The starting design was an 84-residue minibinder that sat with a strand and a helix against a DUF306 domain-containing protein from Acinetobacter.

Target sequence: MLKQLFVAGLISTALALTACETVPTQIQQEKSLALMQNKIWILTHIGAVEYKTDPSAHNVPSIQFDAATLRFTGADGCNRLLGSYTVKGYQLDLGQIASTKMMCENTTELAEKYNHALSQVAGYQSYNRTLKLLDRNGNVVLRYALK

Starting binder: DVRKYLPESIEIDVNGRIFTIDPVPVGGFIDVKIKQNPTDEERKEVVSQLRELIELIEHEKVKEILRGFADSLESGEKTYRAKN

Computed backbone of the complex, before any changes:
Amino acid sequence: MLKQLFVAGLISTALALTACETVPTQIQQEKSLALMQNKIWILTHIGAVEYKTDPSAHNVPSIQFDAATLRFTGADGCNRLLGSYTVKGYQLDLGQIASTKMMCENTTELAEKYNHALSQVAGYQSYNRTLKLLDRNGNVVLRYALK
Amino acid sequence: DVRKYLPESIEIDVNGRIFTIDPVPVGGFIDVKIKQNPTDEERKEVVSQLRELIELIEHEKVKEILRGFADSLESGEKTYRAKN
Repeated sequence: MLKQLFVAGLISTALALTACETVPTQIQQEKSLALMQNKIWILTHIGAVEYKTDPSAHNVPSIQFDAATLRFTGADGCNRLLGSYTVKGYQLDLGQIASTKMMCENTTELAEKYNHALSQVAGYQSYNRTLKLLDRNGNVVLRYALK
Repeated sequence: DVRKYLPESIEIDVNGRIFTIDPVPVGGFIDVKIKQNPTDEERKEVVSQLRELIELIEHEKVKEILRGFADSLESGEKTYRAKN
């Protein structure tokens, strides 16, 4: 009987420590994910470079993450984009992209830079009205404002 | 006339393999074709992603043409012809 009490005490202590360490992190991750999802995000920066985008412009660089389907949709300044995404904690993996291929004389350079930055995405940070997408080294490669 | 609203192609990536769908004006018609030969599993995925992408296109006639192609591709055809 005493031996069972000692073992039960150690197990309970270990479970309590594990629960305390994971529960606040899971809640924060869930809130951050919910903040990112089901909202239209309009591009403001590629890396450190600001882009003055018109949110009403046709095909303005943008992204939306659907919580129900785990699909993202958006535009790159020229073409429509979509794909799947997965989230694990603050890790974000964008799946393979389906896109239109239109000729866009005025936005080709922007679209190329935007798609290159999208290809680097490995994580996210969301707060208030700002979304940051990060590369594998934690550098901000894309920044958006809430529409 | 839908020609200026047609994409030059639609590209769909399925597990690293790129599928290219080209709407091409030919006389009074638009011919839509897929360049590659998908497996049955790849074809289902291409159709699924294509239908989702079509709903992002604003031009209604372009959407109708591409929906017709999606239905044709789902049935196993690689080509589709629509009136311009």

The binder's first strand paired through backbone hydrogen bonds with the target strand running from Ile97 to Lys101. On the binder's first helix, Leu53 and Leu56 lay against a target surface that included Arg80 and Leu82. Binder Glu11, Glu52 and Glu58 formed salt bridges with target Lys101, Arg71 and Arg80, respectively.

All structures and effects here were computed, and none was measured experimentally. Each variant was compared with the parent sequence, meaning the best design up to that point, and substitutions always refer to the binder.

## Variant 1: Y5A, G16I, E52S, E58N

The predicted effect of Y5A, G16I, E52S and E58N on binding was a large reduction. The variant could not be placed reliably on the target. Binder Tyr5 had only grazed the target and Gly16 had no consistent contact, whereas Glu52 and Glu58 had paired with target arginines. Losing those charges may have hurt, but the substitutions were not tested separately.

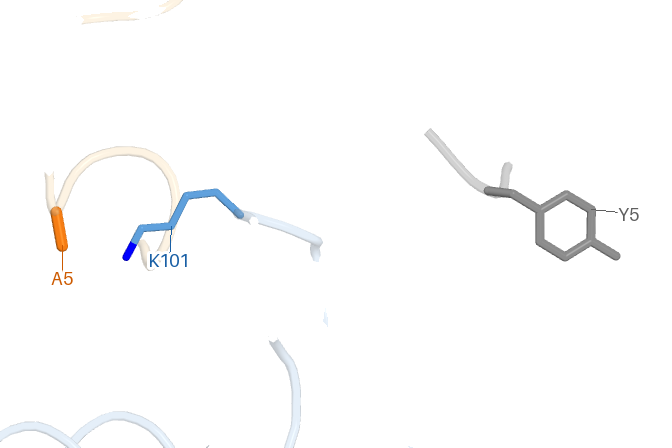
Y5A near target Lys101, with the variant overlaid on the parent's pose, the old side chain in gray, the new one in orange and the target in blue. Here and below, any dashes link polar atoms that lie close in one sampled model; only those that persist from model to model count as bonds in the text.

## Variant 2: L6W

L6W seemed to hurt predicted binding. Binder Leu6, in the loop before the first strand, had only brushed target Met102, and the tryptophan version gave no dependable model of the complex. So marginal a contact did not explain the loss.

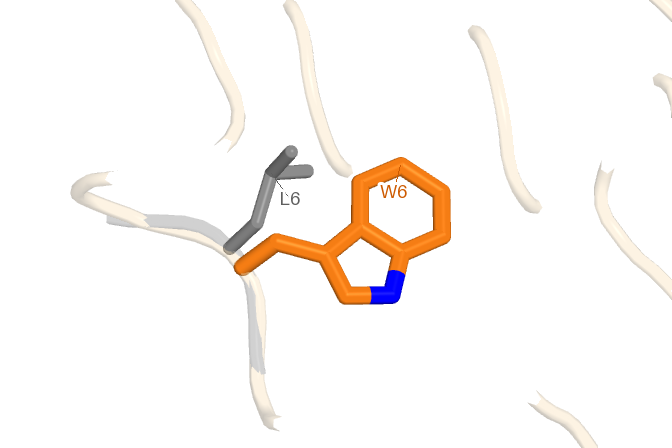
L6W, with no target residue close enough to be drawn.

## Variant 3: E8L, S9A

Swapping in E8L and S9A left a binder predicted to be about as good as the parent sequence, which was retained. Both positions kept their backbone hydrogen bonds to target Lys101, and binder Leu8 rested on target Met103 as the glutamate had. Strand pairing uses main-chain atoms, which probably explained the tolerance.

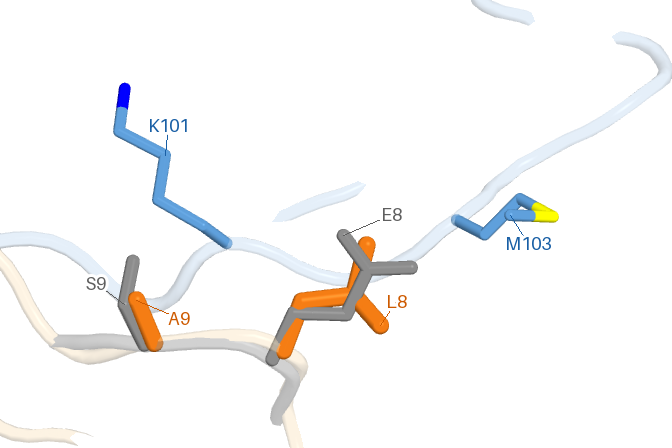
E8L and S9A beside target Lys101 and Met103.

## Variant 4: P7T, I10A, E11D, L56Y

Introducing P7T, I10A, E11D and L56Y sharply lowered predicted affinity, and no reliable pose emerged. The changes replaced a proline resting on target Met102, trimmed a strand side chain near target Thr100, shortened the acid that reached target Lys101, and put a ring where leucine had met target Thr73, Arg80 and Leu82. Any of these could have contributed.

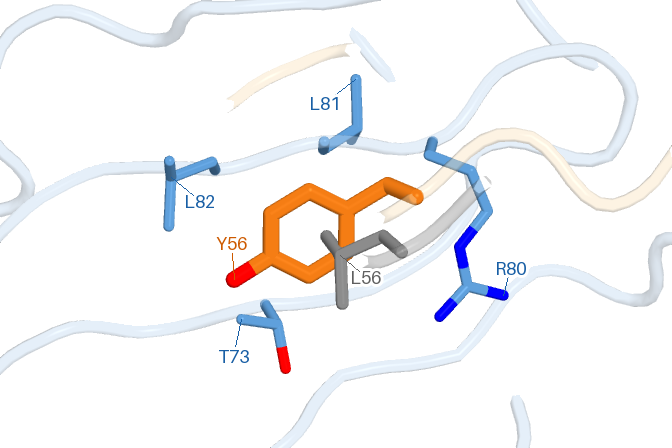
L56Y with target Thr73, Arg80, Leu81 and Leu82.

## Variant 5: P7W, I10R

Judged against the parent sequence, P7W with I10R brought a large reduction in modelled binding. Binder Pro7 had leaned on target Met102, and binder Ile10 had lightly touched target Ser99 and Thr100. Both replacements were bulkier and one was charged, so they may have disturbed the strand, though there was no trustworthy pose in which to check.

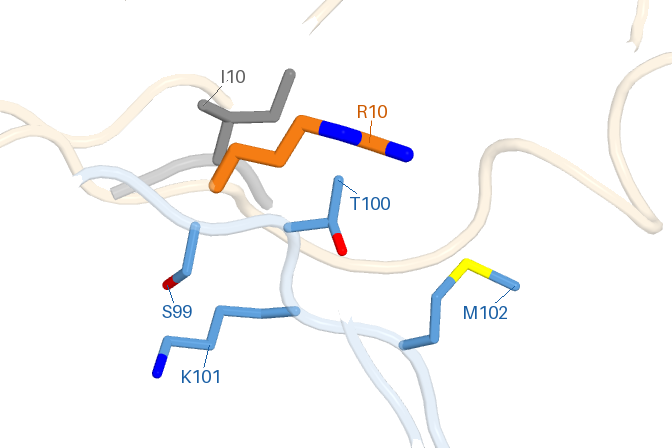
I10R overlaid on the parent's pose, beside target Ser99, Thr100, Lys101 and Met102.

## Variant 6: I12W

I12W appeared to hurt computed binding badly. Binder Ile12 had sat against target Ala98, within the paired stretch of strand, and with tryptophan the binder's placement became uncertain. The indole may have been too large to let the backbones stay close.

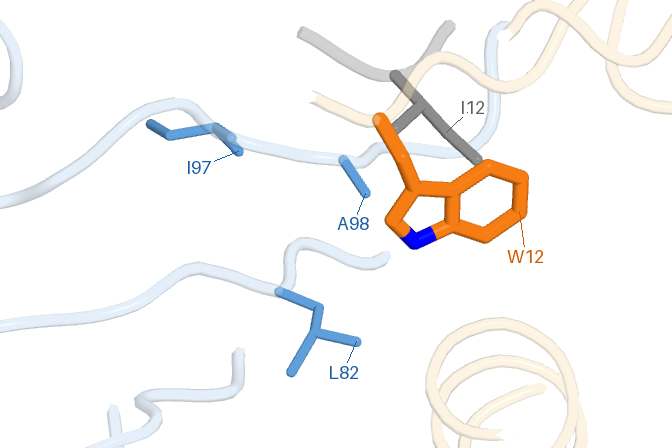
I12W with target Leu82, Ile97 and Ala98.

## Variant 7: E11I, D13N, L56M, I57K

Swapping in E11I, D13N, L56M and I57K gave a much weaker binder in the prediction, with no convincing pose. E11I removed the acidic partner of target Lys101, while I57K put a positive charge where isoleucine had touched target Thr100, on an already basic surface. Both were plausible culprits, but their effects could not be separated from those of D13N and L56M.

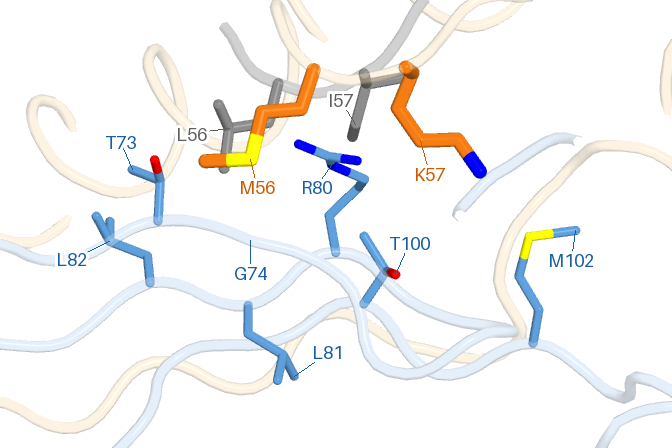
L56M and I57K with nearby target residues, including Thr73, Arg80, Leu82 and Thr100.

## Variant 8: S9A, E52M

Introducing S9A and E52M raised predicted affinity, and this variant became the parent sequence. Binder Ala9 kept its backbone hydrogen bond to target Lys101 and now also packed against that residue. Binder Met52 gave up the salt bridge but still lay against target Arg71 and Leu82. Elsewhere, the losses included the backbone bond from binder Asp13 to target Ile97.

Nonpolar side chains can pack well on the aliphatic stems of lysine and arginine, which may have helped. S9A had been neutral alongside E8L, but neither substitution here was tried alone.

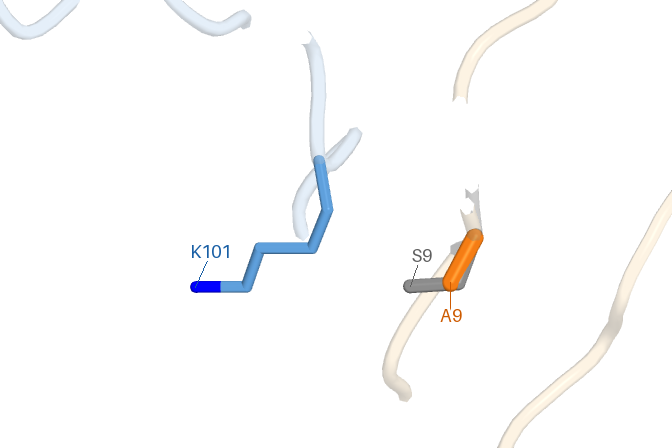
S9A beside target Lys101.

## Variant 9: P7I, E58S

The computed effect of P7I and E58S was a reduction in binding. Binder position 7 shifted its contact from target Met102 to Thr100. Binder Ser58 could not replace the glutamate's salt bridge with target Arg80 and only skimmed target His58. Either loss could have been responsible, and the pair was dropped.

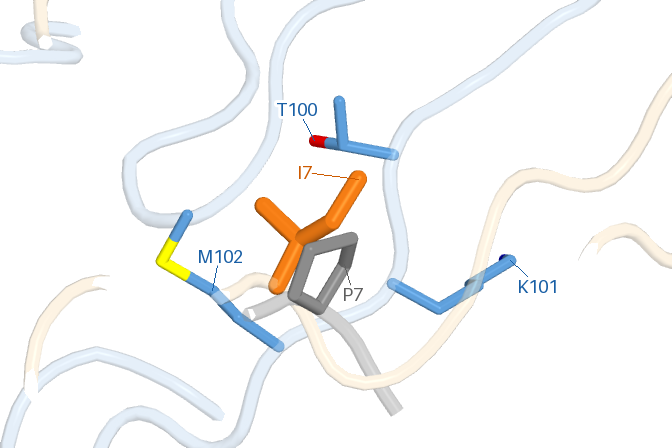
P7I with target Thr100, Lys101 and Met102.

## Variant 10: L56W

L56W seemed to do severe harm to predicted binding. Binder Leu56 had nestled against target Thr73 and Arg80, with its backbone hydrogen-bonded to that arginine. The tryptophan variant had no well-defined placement, which suggested that the end of the helix lacked room for so large a ring.

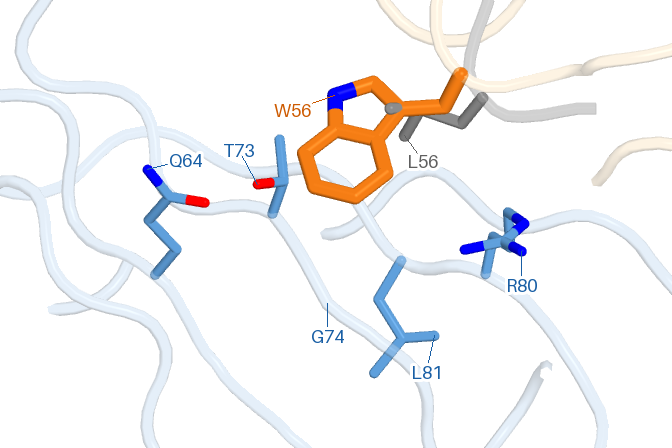
L56W among target Gln64, Thr73, Gly74, Arg80 and Leu81.

## Variant 11: D13N

Swapping in D13N produced what was expected to be a stronger binder, and it was carried forward. Binder Asn13 touched target Gln96 just as the aspartate had, while the backbone of binder Gly16 gained a hydrogen bond to the same glutamine. Removing the charge with little change in shape may have let the neighboring loop settle closer. This substitution had also been part of variant 7, a reminder that a poor combination says little about each member.

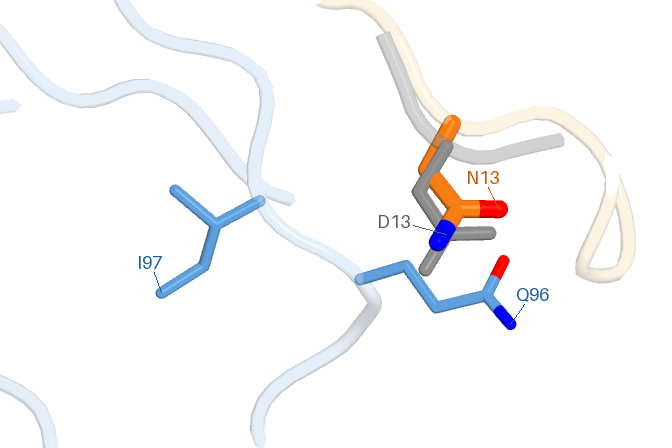
D13N beside target Gln96 and Ile97.

## Variant 12: Q49L, E58D

Introducing Q49L and E58D increased modelled affinity, and both joined the parent sequence. Binder Gln49 had made only glancing contacts, whereas Leu49 packed against target Ile97. Binder Asn13 traded its contact with target Gln96 for packing and a backbone hydrogen bond with Ile97. Binder Ile10 also closed on target Thr100, though binder Pro7 left target Met102.

The shorter binder Asp58 lost the hydrogen bond that the parent's glutamate had made to target His58. The contacts therefore pointed toward hydrophobic packing and longer strand pairing as the source of the gain, although no variant isolated Q49L.

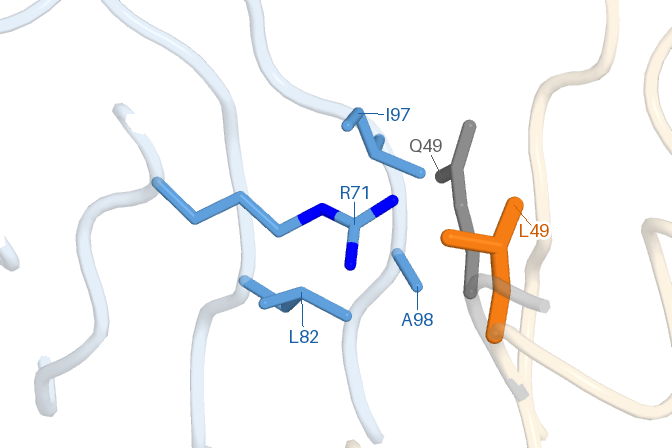
Q49L with target Arg71, Leu82, Ile97 and Ala98.

## Variant 13: L53F

Relative to the parent sequence, the effect of L53F was a large drop in predicted binding. Binder Phe53 still covered target Ala98, Ser99 and Thr100, and exchanged target Arg80 for Leu82. Despite some new contacts elsewhere, binder Ile10 lost its packing on target Thr100, and binder Asn13 and Leu49 lost theirs on target Ile97. The ring probably acted as a wedge, holding its neighbors off the surface.

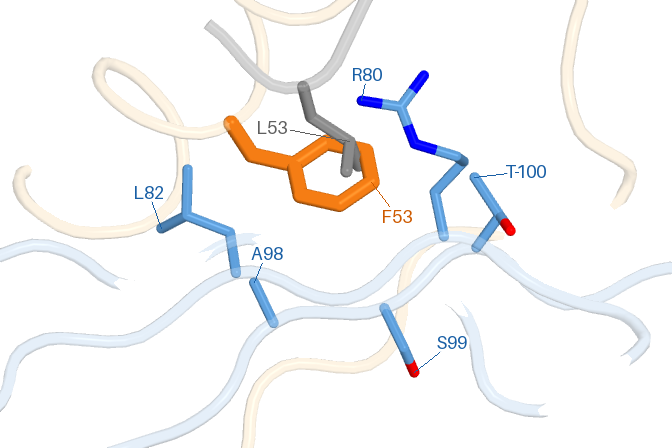
L53F with target Arg80, Leu82, Ala98, Ser99 and Thr100.

## Variant 14: E8I, N13D, K33E, H59S

Together, E8I, N13D, K33E and H59S seemed not to matter for predicted binding, and they were not kept. Binder positions 8 and 13 held their backbone bonds, positions 33 and 59 made no lasting contact, and binder Asp58 gained a salt bridge with target Arg80. Reversing D13N carried no evident cost here, perhaps because the other changes compensated or because the strand now paired with target Ile97 either way.

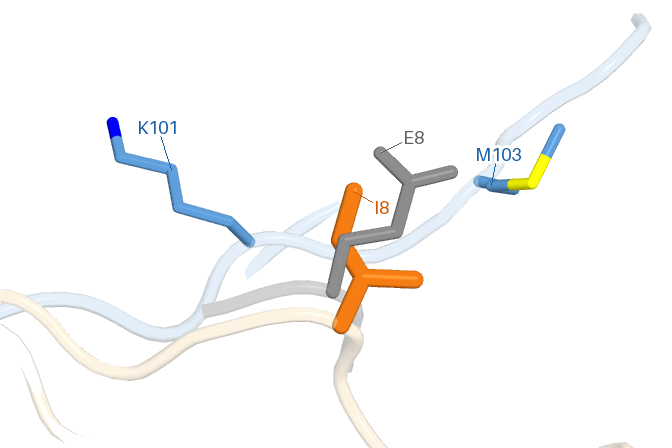
E8I beside target Lys101 and Met103.

## Variant 15: I10W

Swapping in I10W left the binder far weaker by computation. Binder Ile10 had rested on target Thr100, and with tryptophan no credible complex was obtained. Alanine and arginine here had also appeared in poor variants, albeit with other changes, so this strand position probably suited a medium-sized, branched hydrophobic side chain.

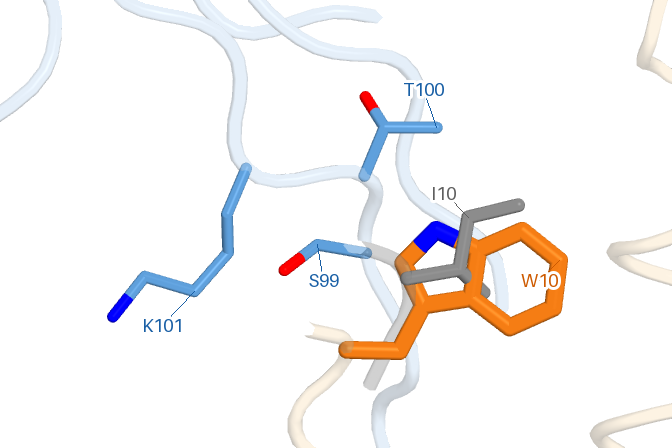
I10W with target Ser99, Thr100 and Lys101.

## Variant 16: E8L, R17K, M52E, H59N

Introducing E8L, R17K, M52E and H59N raised expected affinity, making this the new parent sequence. Binder Glu52 recovered its salt bridge with target Arg71, and binder Asp58 formed one with target Arg80. Binder Pro7 and Leu53 regained target Met102 and Leu82, respectively, while some packing on target Ala98 and Thr100 was lost.

Binder Leu8 made the same contacts as the glutamate, and binder Lys17 and Asn59 had no consistent ones. Better charge pairing was a plausible explanation, but methionine at 52 had also been part of an improvement, so the preference may have depended on context.

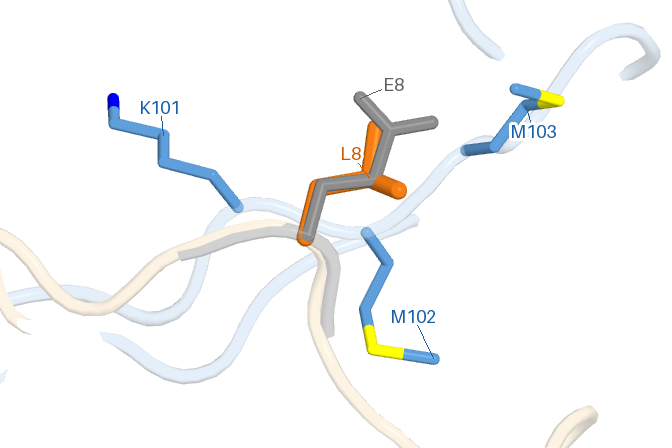
E8L with target Lys101, Met102 and Met103.

## Variant 17: L56A

The modelled effect of L56A on binding was a reduction, so the parent sequence stayed. Binder Ala56 still touched target Thr73 and kept the backbone hydrogen bond to target Arg80, but no longer packed against that arginine. A methyl group was probably too short to cover this patch, and new packing by binder Ile12 and Glu52 apparently did not make up for it.

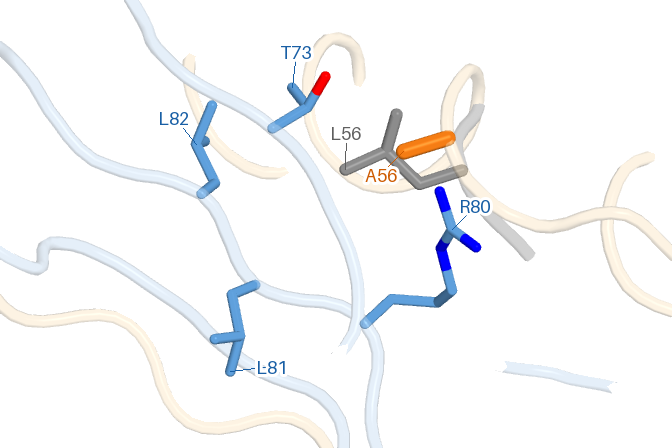
L56A with target Thr73, Arg80, Leu81 and Leu82.

## What the predictions favored

The best design was variant 16, predicted to bind far better than the start. It carried E8L, S9A, D13N, R17K, Q49L, E58D and H59N, with position 52 back at its original glutamate.

Final binder: DVRKYLPLAIEINVNGKIFTIDPVPVGGFIDVKIKQNPTDEERKEVVSLLRELIELIDNEKVKEILRGFADSLESGEKTYRAKN

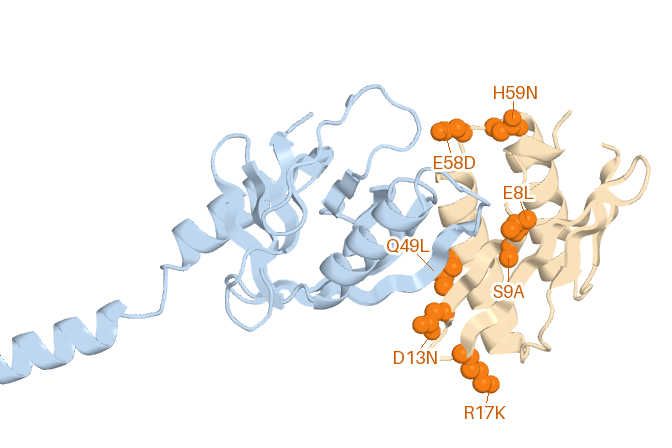
The whole final complex, with the target in pale blue, the binder in pale orange and the side chains that differ from the start as orange spheres.

The predictions favored a binder whose backbone at positions 8, 9, 11 and 13 paired with target Lys101, Ser99 and Ile97. Binder position 8 accepted glutamate, leucine or isoleucine, alanine served at 9, and asparagine helped at 13 in at least one background.

Beside that pairing, they favored medium-sized aliphatic side chains: binder Ile10 and Ile57 on target Thr100, binder Leu49 on target Ile97, binder Leu53 over target Leu82, Ala98 and Ser99, and binder Leu56 against target Thr73 and Arg80. Binder Pro7 added a contact with target Met102. Acids at binder positions 11, 52 and 58 matched target Lys101, Arg71 and Arg80, although 52 also accepted methionine.

The clearest thing to avoid was aromatic bulk, since tryptophan at binder position 6, 10, 12 or 56 and phenylalanine at 53 each lowered predicted binding on its own. Shrinking binder Leu56 to alanine was also disfavored. On the weaker evidence of combined substitutions, so were losing the acid at binder position 11 or 58 and placing a positive charge at 10 or 57.